# Fitting a minibinder to a SUKH-3 domain

The surface covered by our binder was a patch of short strands and loops on a SUKH-3 domain-containing protein from Actinomycetes. It mixed aliphatic and aromatic side chains with charged ones, and took in the end of the target chain.

Target sequence: MDLDVSSESRAALAAQGWTKDRSVDVSALIGRLEAVGFRVDDWMRGVLGSLVGIRVSPVNEDGVNFQNGDPFVVDPLAIGVRHFSEARELQDRFKVTFCPLGWWLCRSHVYFSTEGPVVASLPGVIWHVGSTLSEAIDMMLLGNRPLVRLLSEDGMESRDF

Starting binder, a helical chain of 66 residues: SEKKEVIRELRDKHPGMYAMLMKMYAKGKLNLSKEEIKELKEAIGDPEKYKKVYKKFKKRFDKIMD

In silico complex, binder last:
């Protein structure tokens, strides 16, 4: 599966063993995701087969938009099996079908969709990571634009702690 | 307040730190002292101080998530 990512992101992925022809057997992984309620279509299967097991540190930890040293980690089972209720809420809110992808931003849960949107979810905040999977990978590896909040409830910045 | 301003700035400049603090707070395991707020404030815009502060909080975070 080819990804329409920047040359910098492509090089970072390749350094971790990714190629456009990468295809790991994800049948057991998908079976576990579907058992808890996820719907994994053929495109999502291709994405997971291409990316699962990849761990990539940010190319620019000291980026102009924000600083981040936390890797992007493709491990859908680490979040999906325990957090289907979170995913269902996100699907209802954004009217898309989400599939778990992995972790970013200190174990924030990353979900991707066939419709395009990729989000990162943590308590009190949902970030827009990209409008497509390729844009989201560029964001996570390069920090090439400011993070956009899609939802911010009363979080820590509004509370007295 | 100063706490609110520091936390907002972390959200924009250091989203990994913000995510960590939010998760600790959500588990009822975070109460930032005046000293910790000052430490976080001084780390914003200083990559070497930030790395030290992040590592300090990460040790605490990892024990909580254990």
């Amino acid at each position: 599966m080819d990804l329409d990512v920047s040359s910098e992101s492509r090089a970072a992925l390749a350094a971790q063993g990714w190629t456009k022809d990468r295809s790991v057997d994800v049948s057991a992984l998908i079976g576990r995701l579907e058992a808890v309620g996820f719907r994994v279509d053929d495109w999502m299967r291709g994405v997971l087969g291409s990316l699962v097991g990849i761990r990539v540190s940010p190319v620019n930890e000291d980026g102009v938009n924000f600083q981040n040293g936390d890797p992007f980690v493709v491990d859908p089972l680490a979040i999906g099996v325990r957090h289907f209720s979170e995913a269902r809420e996100l699907q209802d809110r954004f009217k898309v079908t989400f599939c778990p992808l992995g972790w970013w931003l200190c174990r924030s849960h990353v979900y991707f969709s066939t419709e395009g949107p990729v989000v990162a979810s943590l308590p009190g905040v949902i970030w827009h990571v990209g409008s497509t999977l390729s844009e989201a990978i560029d964001m996570m590896l390069l920090g090439n634009r400011p993070l956009v909040r899609l939802l911010s409830e009363d979080g820590m910045e509004s509370r007295d702690f | 307040s100063e706490k609110k301003e520091v936390i907002r700035e972390l959200r924009d400049k250091h989203p990994g730190m913000y995510a960590m603090l939010m998760k600790m707070y959500a588990k009822g395991k975070l109460n930032l002292s005046k000293e910790e707020i000052k430490e976080l404030k001084e780390a914003i815009g200083d990559p070497e101080k930030y790395k030290k502060v992040y590592k300090k909080f990460k040790k605490r975070f990892d024990k909580i998530m254990d």

Every structure and binding outcome here was a computational estimate, and none was measured. Each design was built on the best one so far, the parent, and compared with it. Substitutions always refer to the binder.

## 1. R8W/P15I

For R8W/P15I, predicted binding was much weaker than the parent's. No reliable pose emerged. In the parent, R8 lay against target E157, and P15, at the start of helix 2, nestled among target F66, L105, W127 and L147. A branched isoleucine may have fitted poorly where the compact proline ring sat, though R8W could also have contributed.

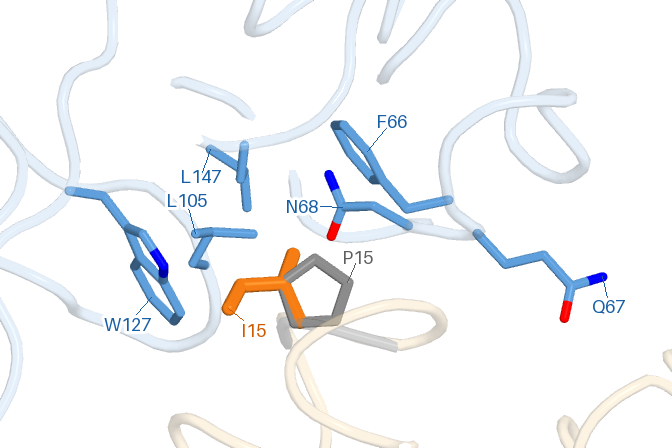
P15I laid onto the parent's pose near target F66, L105, W127 and L147, with the old side chain gray, the new one orange and target residues blue. Dashes in these pictures mark polar contacts in a single prediction; the text counts only contacts that most of the models share.

## 2. L32F/P47E/Y54R

Bearing L32F/P47E/Y54R, the binder was predicted to bind about as strongly as before. Loop residue 32 still touched target F161. On helix 4, R54 replaced a hydrogen bond to target D70 with a salt bridge, while E47 brought negative charge near target D62. Those effects may have cancelled, and we kept the parent.

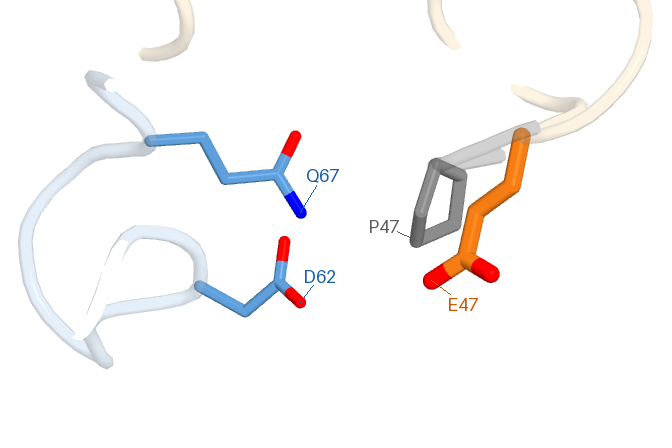
P47E beside target D62 and Q67.

## 3. A19Q/L21W/K23E

With A19Q/L21W/K23E, computed binding fell sharply. These helix 2 substitutions left no dependable pose. A19 had rested on target L105, perhaps with little room for glutamine. K23 had hydrogen-bonded to the backbone of target C106 and R107, a donor role that glutamate cannot fill. L21 had made no consistent contact.

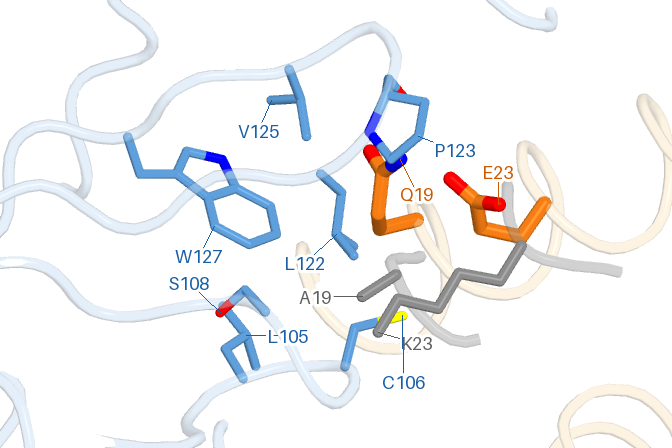
A19Q and K23E near target L105, C106, L122 and P123.

## 4. I7L/L21Y

The prediction for I7L/L21Y was weaker binding. On helix 1, leucine lost isoleucine's contact with target F161, and Y21 found no lasting partner. Binder L32 also left F161, and binder R11 lost its salt bridge to target E157, suggesting a looser grip on the target's tail.

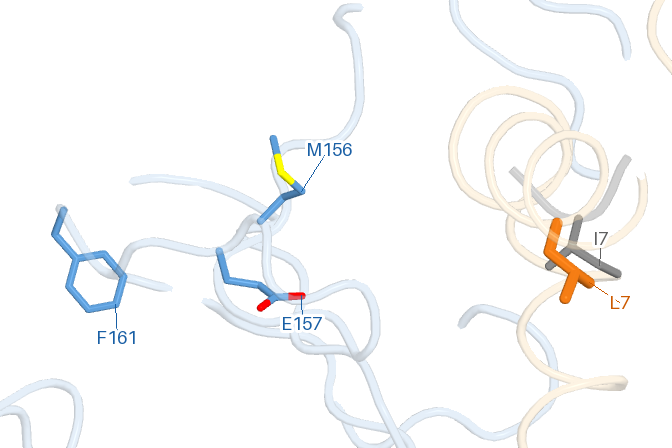
I7L near target M156, E157 and F161.

## 5. Y18I/L21E

Carrying Y18I/L21E, the binder was expected to bind far less strongly. Its position on the target became uncertain. Y18 had lain against target V125 and W127 while hydrogen-bonding to target E157. Isoleucine offers neither the broad ring nor the hydroxyl, a plausible cost alongside the new charge at 21.

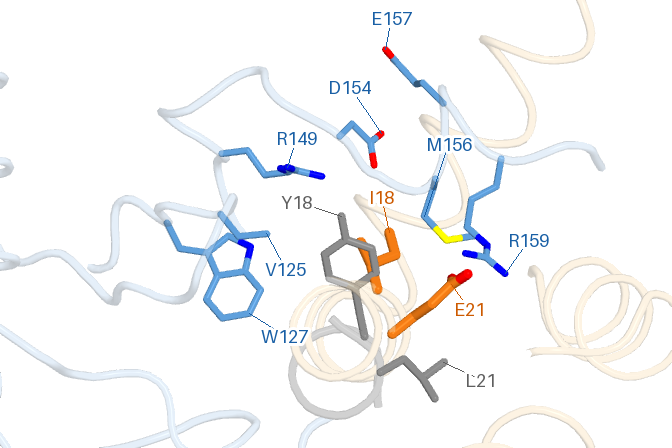
Y18I and L21E near target V125, W127 and E157.

## 6. I7V/L21Y/Y54W

After I7V/L21Y/Y54W, modelled binding went down. Y21 now reached target F161, but the shorter V7 did not, and binder L32 lost that contact too. W54 leaned on target D70 and C106 in place of tyrosine's hydrogen bond to D70. The added packing apparently did not repay the losses.

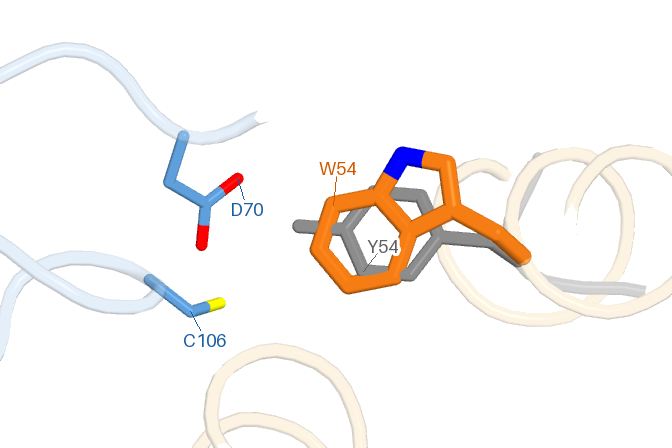
Y54W beside target D70 and C106.

## 7. I7W/L30V

I7W/L30V weakened predicted binding relative to the parent. W7 touched target M156 as well as F161, and binder R11 gained a salt bridge to target D154, while V30 stayed clear of the target. However, binder Y18 lost target W127 and binder L32 lost F161. The bulky indole may have displaced useful neighbours.

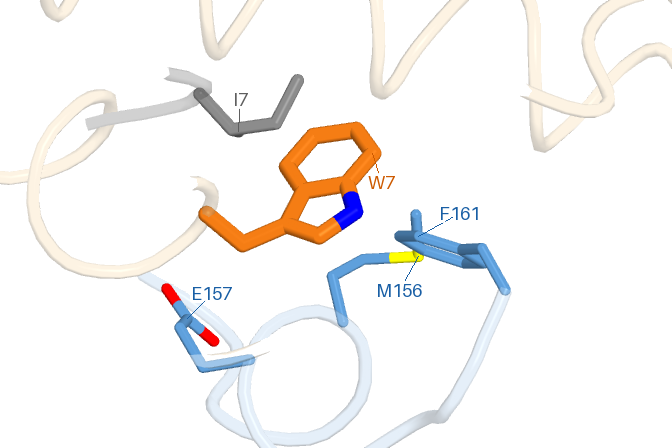
I7W near target M156, E157 and F161.

## 8. Y18L/M22N/L32M

With Y18L/M22N/L32M, the binder was computed to bind much less strongly. No convincing complex formed. Y18's ring and hydroxyl were gone, and a short polar asparagine replaced the methionine that had reached target L122 and M156. Either could have undermined helix 2, and L32's contact with target F161 was also at stake.

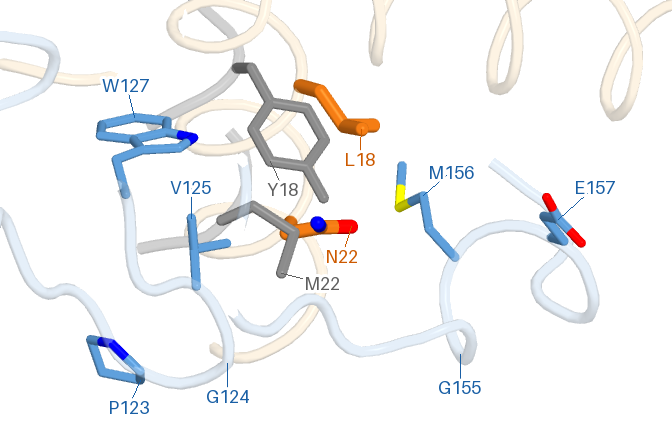
M22N and Y18L near target P123, V125, W127 and M156.

## 9. K3R/M22R/K23M

On making K3R/M22R/K23M, we saw predicted binding go up. R22 lay along target L122, V125 and F161 and hydrogen-bonded to the backbone of target P123. Arginine plausibly suited this spot because its long stem can pack while its tip donates hydrogen bonds.

M23 gave up lysine's backbone hydrogen bonds and settled against target R107 and L122. R3 kept a hydrogen bond to the F161 backbone, and binder Y18 and L21 gained contact with F161. No substitution could be credited alone, and all three passed into the new parent.

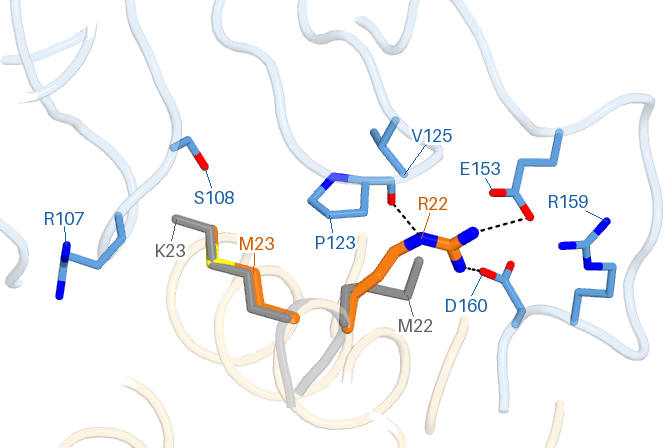
M22R and K23M near target R107, P123, V125 and D160.

## 10. R3I/P15A/M20K

For R3I/P15A/M20K, the forecast was far weaker binding. The pose could not be trusted. Alanine offered less surface to target F66, L105 and L147 than proline had. Lysine put a charge where M20 had touched target C106, and I3 lacked arginine's hydrogen-bonding tip. Any of these could have mattered.

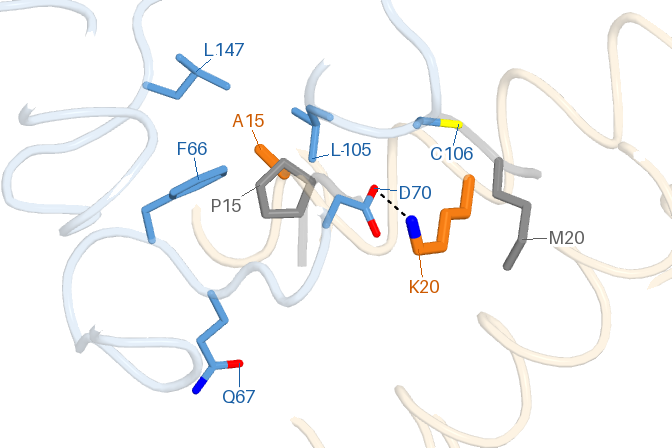
P15A and M20K near target F66, L105, C106 and L147.

## 11. D12K/M23I

Bearing D12K/M23I, the binder was predicted to bind more strongly. Residue 12, on helix 1, only grazed target N65 and F66 before and after its charge reversal. I23 kept the contact with target R107 but lost target L122. These contacts did not explain the gain. Both substitutions were carried forward in the new parent.

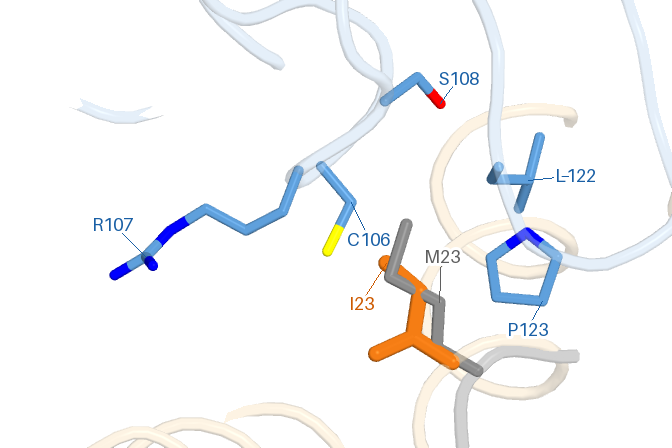
M23I near target R107, L122 and P123.

## 12. R3M/G16F/R22W

With R3M/G16F/R22W, expected binding dropped steeply. No credible pose remained. In this parent, R22 formed a salt bridge with target D160 and hydrogen bonds to the backbone of target P123 and R159, a network tryptophan could not reproduce. F16 may also have crowded target D70, L105 and C106, which glycine had just skirted. R3 had been only marginally in contact.

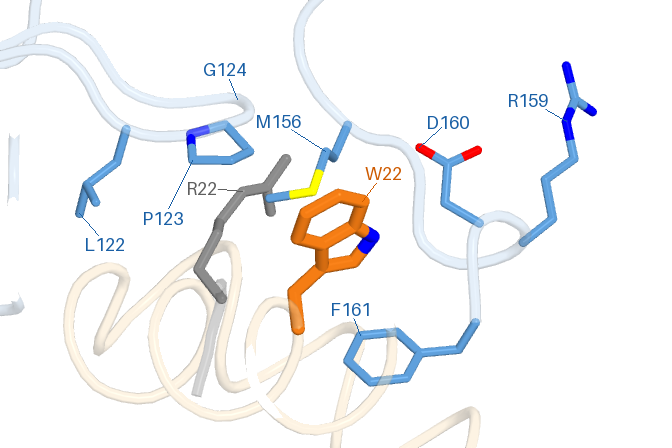
R22W near target L122, P123, R159 and D160.

## 13. M20L/I23M

The computed verdict on M20L/I23M was weaker binding. L20 preserved the contact with target C106. Restoring methionine at 23 traded target R107 for target L122 and P123, and binder L32 slipped off target F161. Packing against R107 may have been the more useful arrangement, though the two substitutions were not separated.

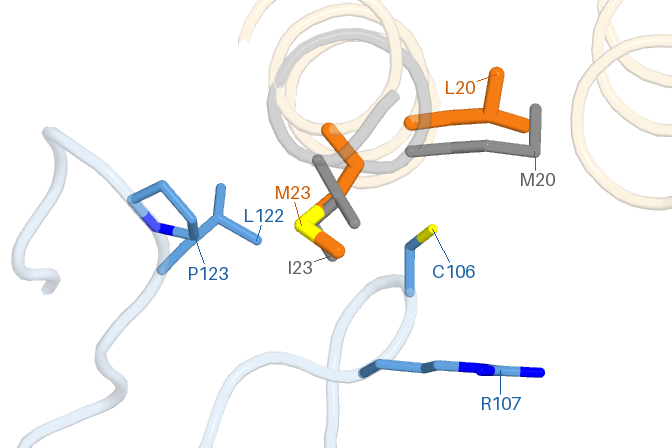
I23M and M20L near target C106, R107, L122 and P123.

## 14. K13D/A19M

Carrying K13D/A19M, the binder was modelled as binding far less strongly. Its pose shifted. M19 met target V125 and W127 instead of L105, and residue 13 lost its backbone hydrogen bond to target Q67. Helix 4 gained contacts, but binder I7 and R11 lost target D160. The longer side chain at 19 may have pushed helix 2 out of its seat.

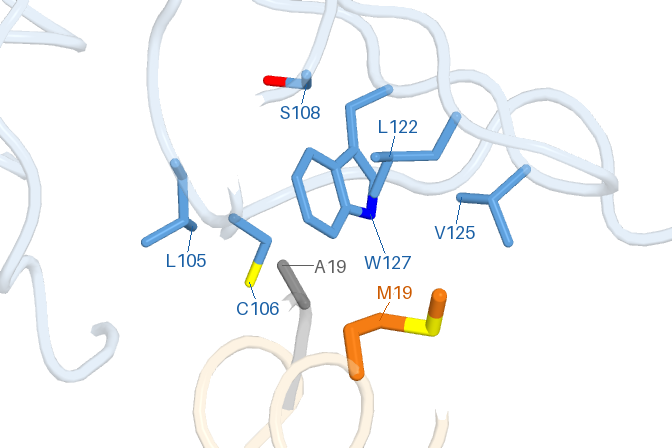
A19M near target L105, V125 and W127.

## 15. M20L/M65L

After M20L/M65L, predicted binding stayed roughly put. The leucines preserved the methionines' contacts, L20 with target C106 and L65 with target R107. Binder K51 gained a salt bridge to target D62, while binder H14 lost its hydrogen bond to target Q67. The parent stayed. This apparent tolerance of L20 pointed toward I23M as the likelier cost in design 13.

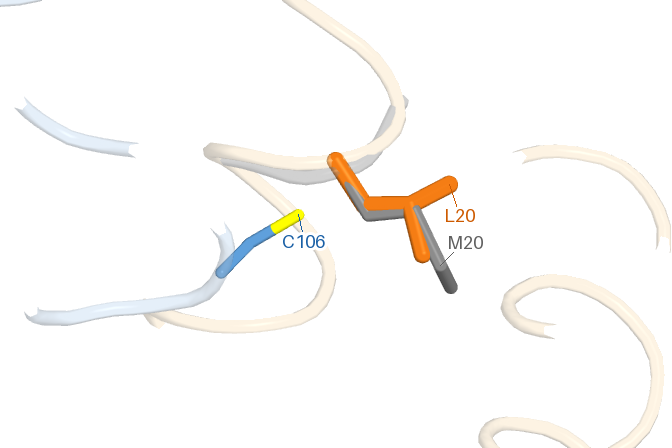
M20L beside target C106.

## 16. P15I/L21A/F61P

P15I/L21A/F61P greatly weakened predicted binding. No pose was well supported. Besides disturbing P15's hydrophobic seat, the design shortened L21, which had touched target F161, and removed the F61 ring from target C106 and R107. Proline, lacking a backbone NH, may also have distorted helix 4.

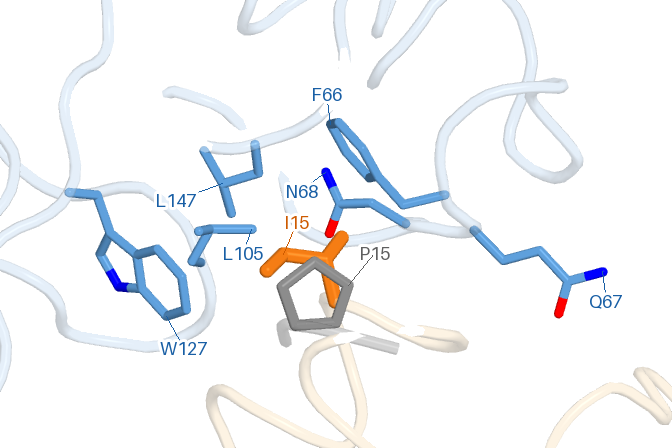
P15I laid onto the parent's pose near target F66, L105, W127 and L147.

## 17. P15H/Y18F

With P15H/Y18F, the binder was expected to bind much less strongly. The model found no reliable placement. Histidine put a larger, polar ring among target F66, L105 and L147. Phenylalanine kept the aromatic ring at 18 but lacked the hydroxyl that, in this parent, bonded to target D160. Either change might have been responsible.

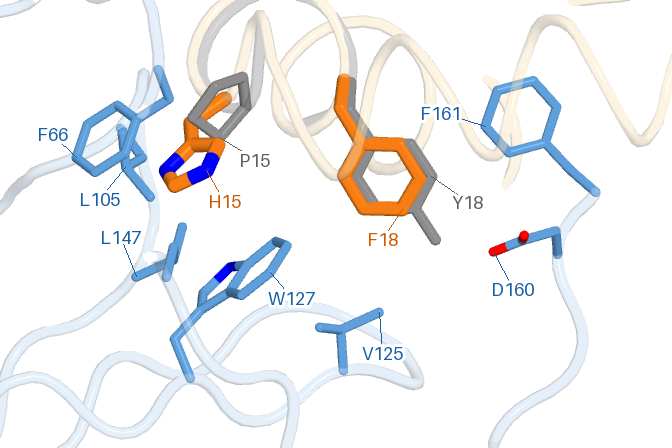
P15H and Y18F laid onto the parent's pose near target F66, L105, W127 and D160.

## 18. K13A/Y18F/R22L

For K13A/Y18F/R22L, computed binding plunged. The pose was again uncertain. K13 had bonded to target Q67 through its backbone, which alanine could in principle still do. The likelier problem was that F18 and L22 kept hydrophobic bulk while removing the polar groups through which Y18 and R22 had held target D160.

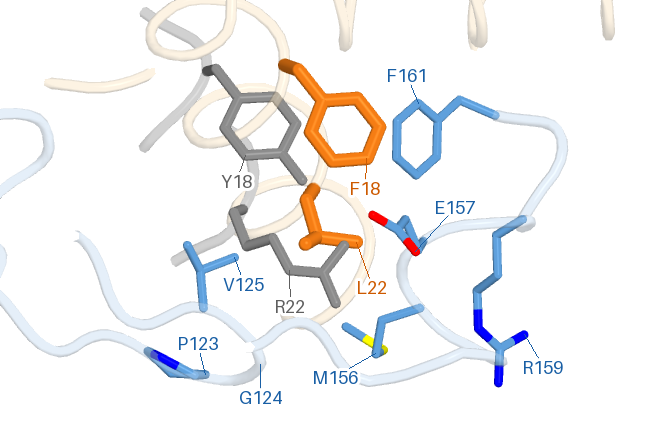
R22L and Y18F near target P123, V125, R159 and F161.

## 19. R11Y/P15V/Y18H

The prediction for R11Y/P15V/Y18H was much weaker binding. The binder moved on the target. Y11 lost arginine's salt bridge to target D160, V15 left target F66 and L105, and H18 abandoned target V125 and W127 while bonding to the backbone of target R159. Binder K13 and H14 also lost contacts with target Q67. New salt bridges elsewhere apparently could not compensate.

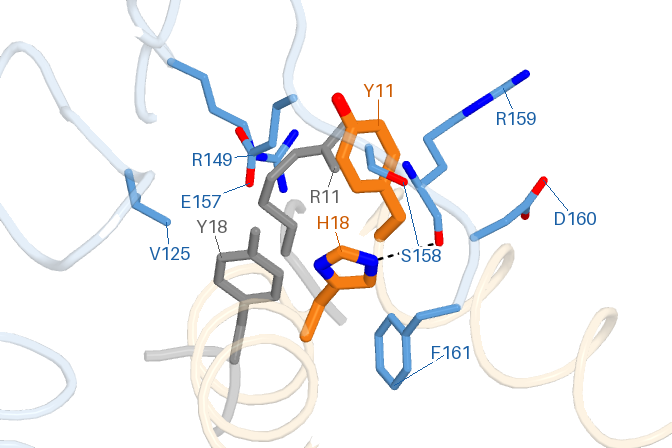
R11Y and Y18H near target V125, R149, R159 and D160.

## What this target wants from a binder

The best design overall was design 11, carrying K3R/D12K/M22R/K23I relative to the start. Its modelled interface was confident, and its predicted binding was far better than the starting binder's.

Final sequence: SERKEVIRELRKKHPGMYAMLRIMYAKGKLNLSKEEIKELKEAIGDPEKYKKVYKKFKKRFDKIMD

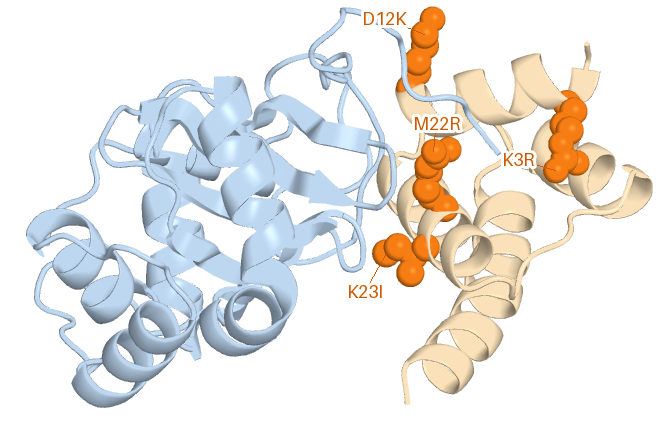
The whole final complex, with the target pale blue, the binder pale orange and side chains that differ from the start as orange spheres.

The predictions favored a close-fitting helix 2, although substitutions always came in groups, so each preference remained an inference. Binder position 15 suited proline, against target F66, L105 and L147, and position 19 suited a small alanine against L105. Positions 18 and 22 favored side chains that both pack and hydrogen-bond: tyrosine across target V125 and W127, and arginine along target L122 and V125. Both reached target D160, as did binder R11.

Around that core, the models favored hydrophobic cover for target F161 from binder I7, L21, Y25, L30 and L32, and for target C106 and R107 from binder M20, I23, F61 and M65. Binder K13 and H14 held target Q67. Positions 20 and 65 appeared to tolerate leucine, 32 phenylalanine and 54 arginine.

The predictions argued against replacing P15 or I7, enlarging A19, or removing the polar tips of Y18 and R22. They favored preserving this arrangement over collecting new contacts that shifted the pose.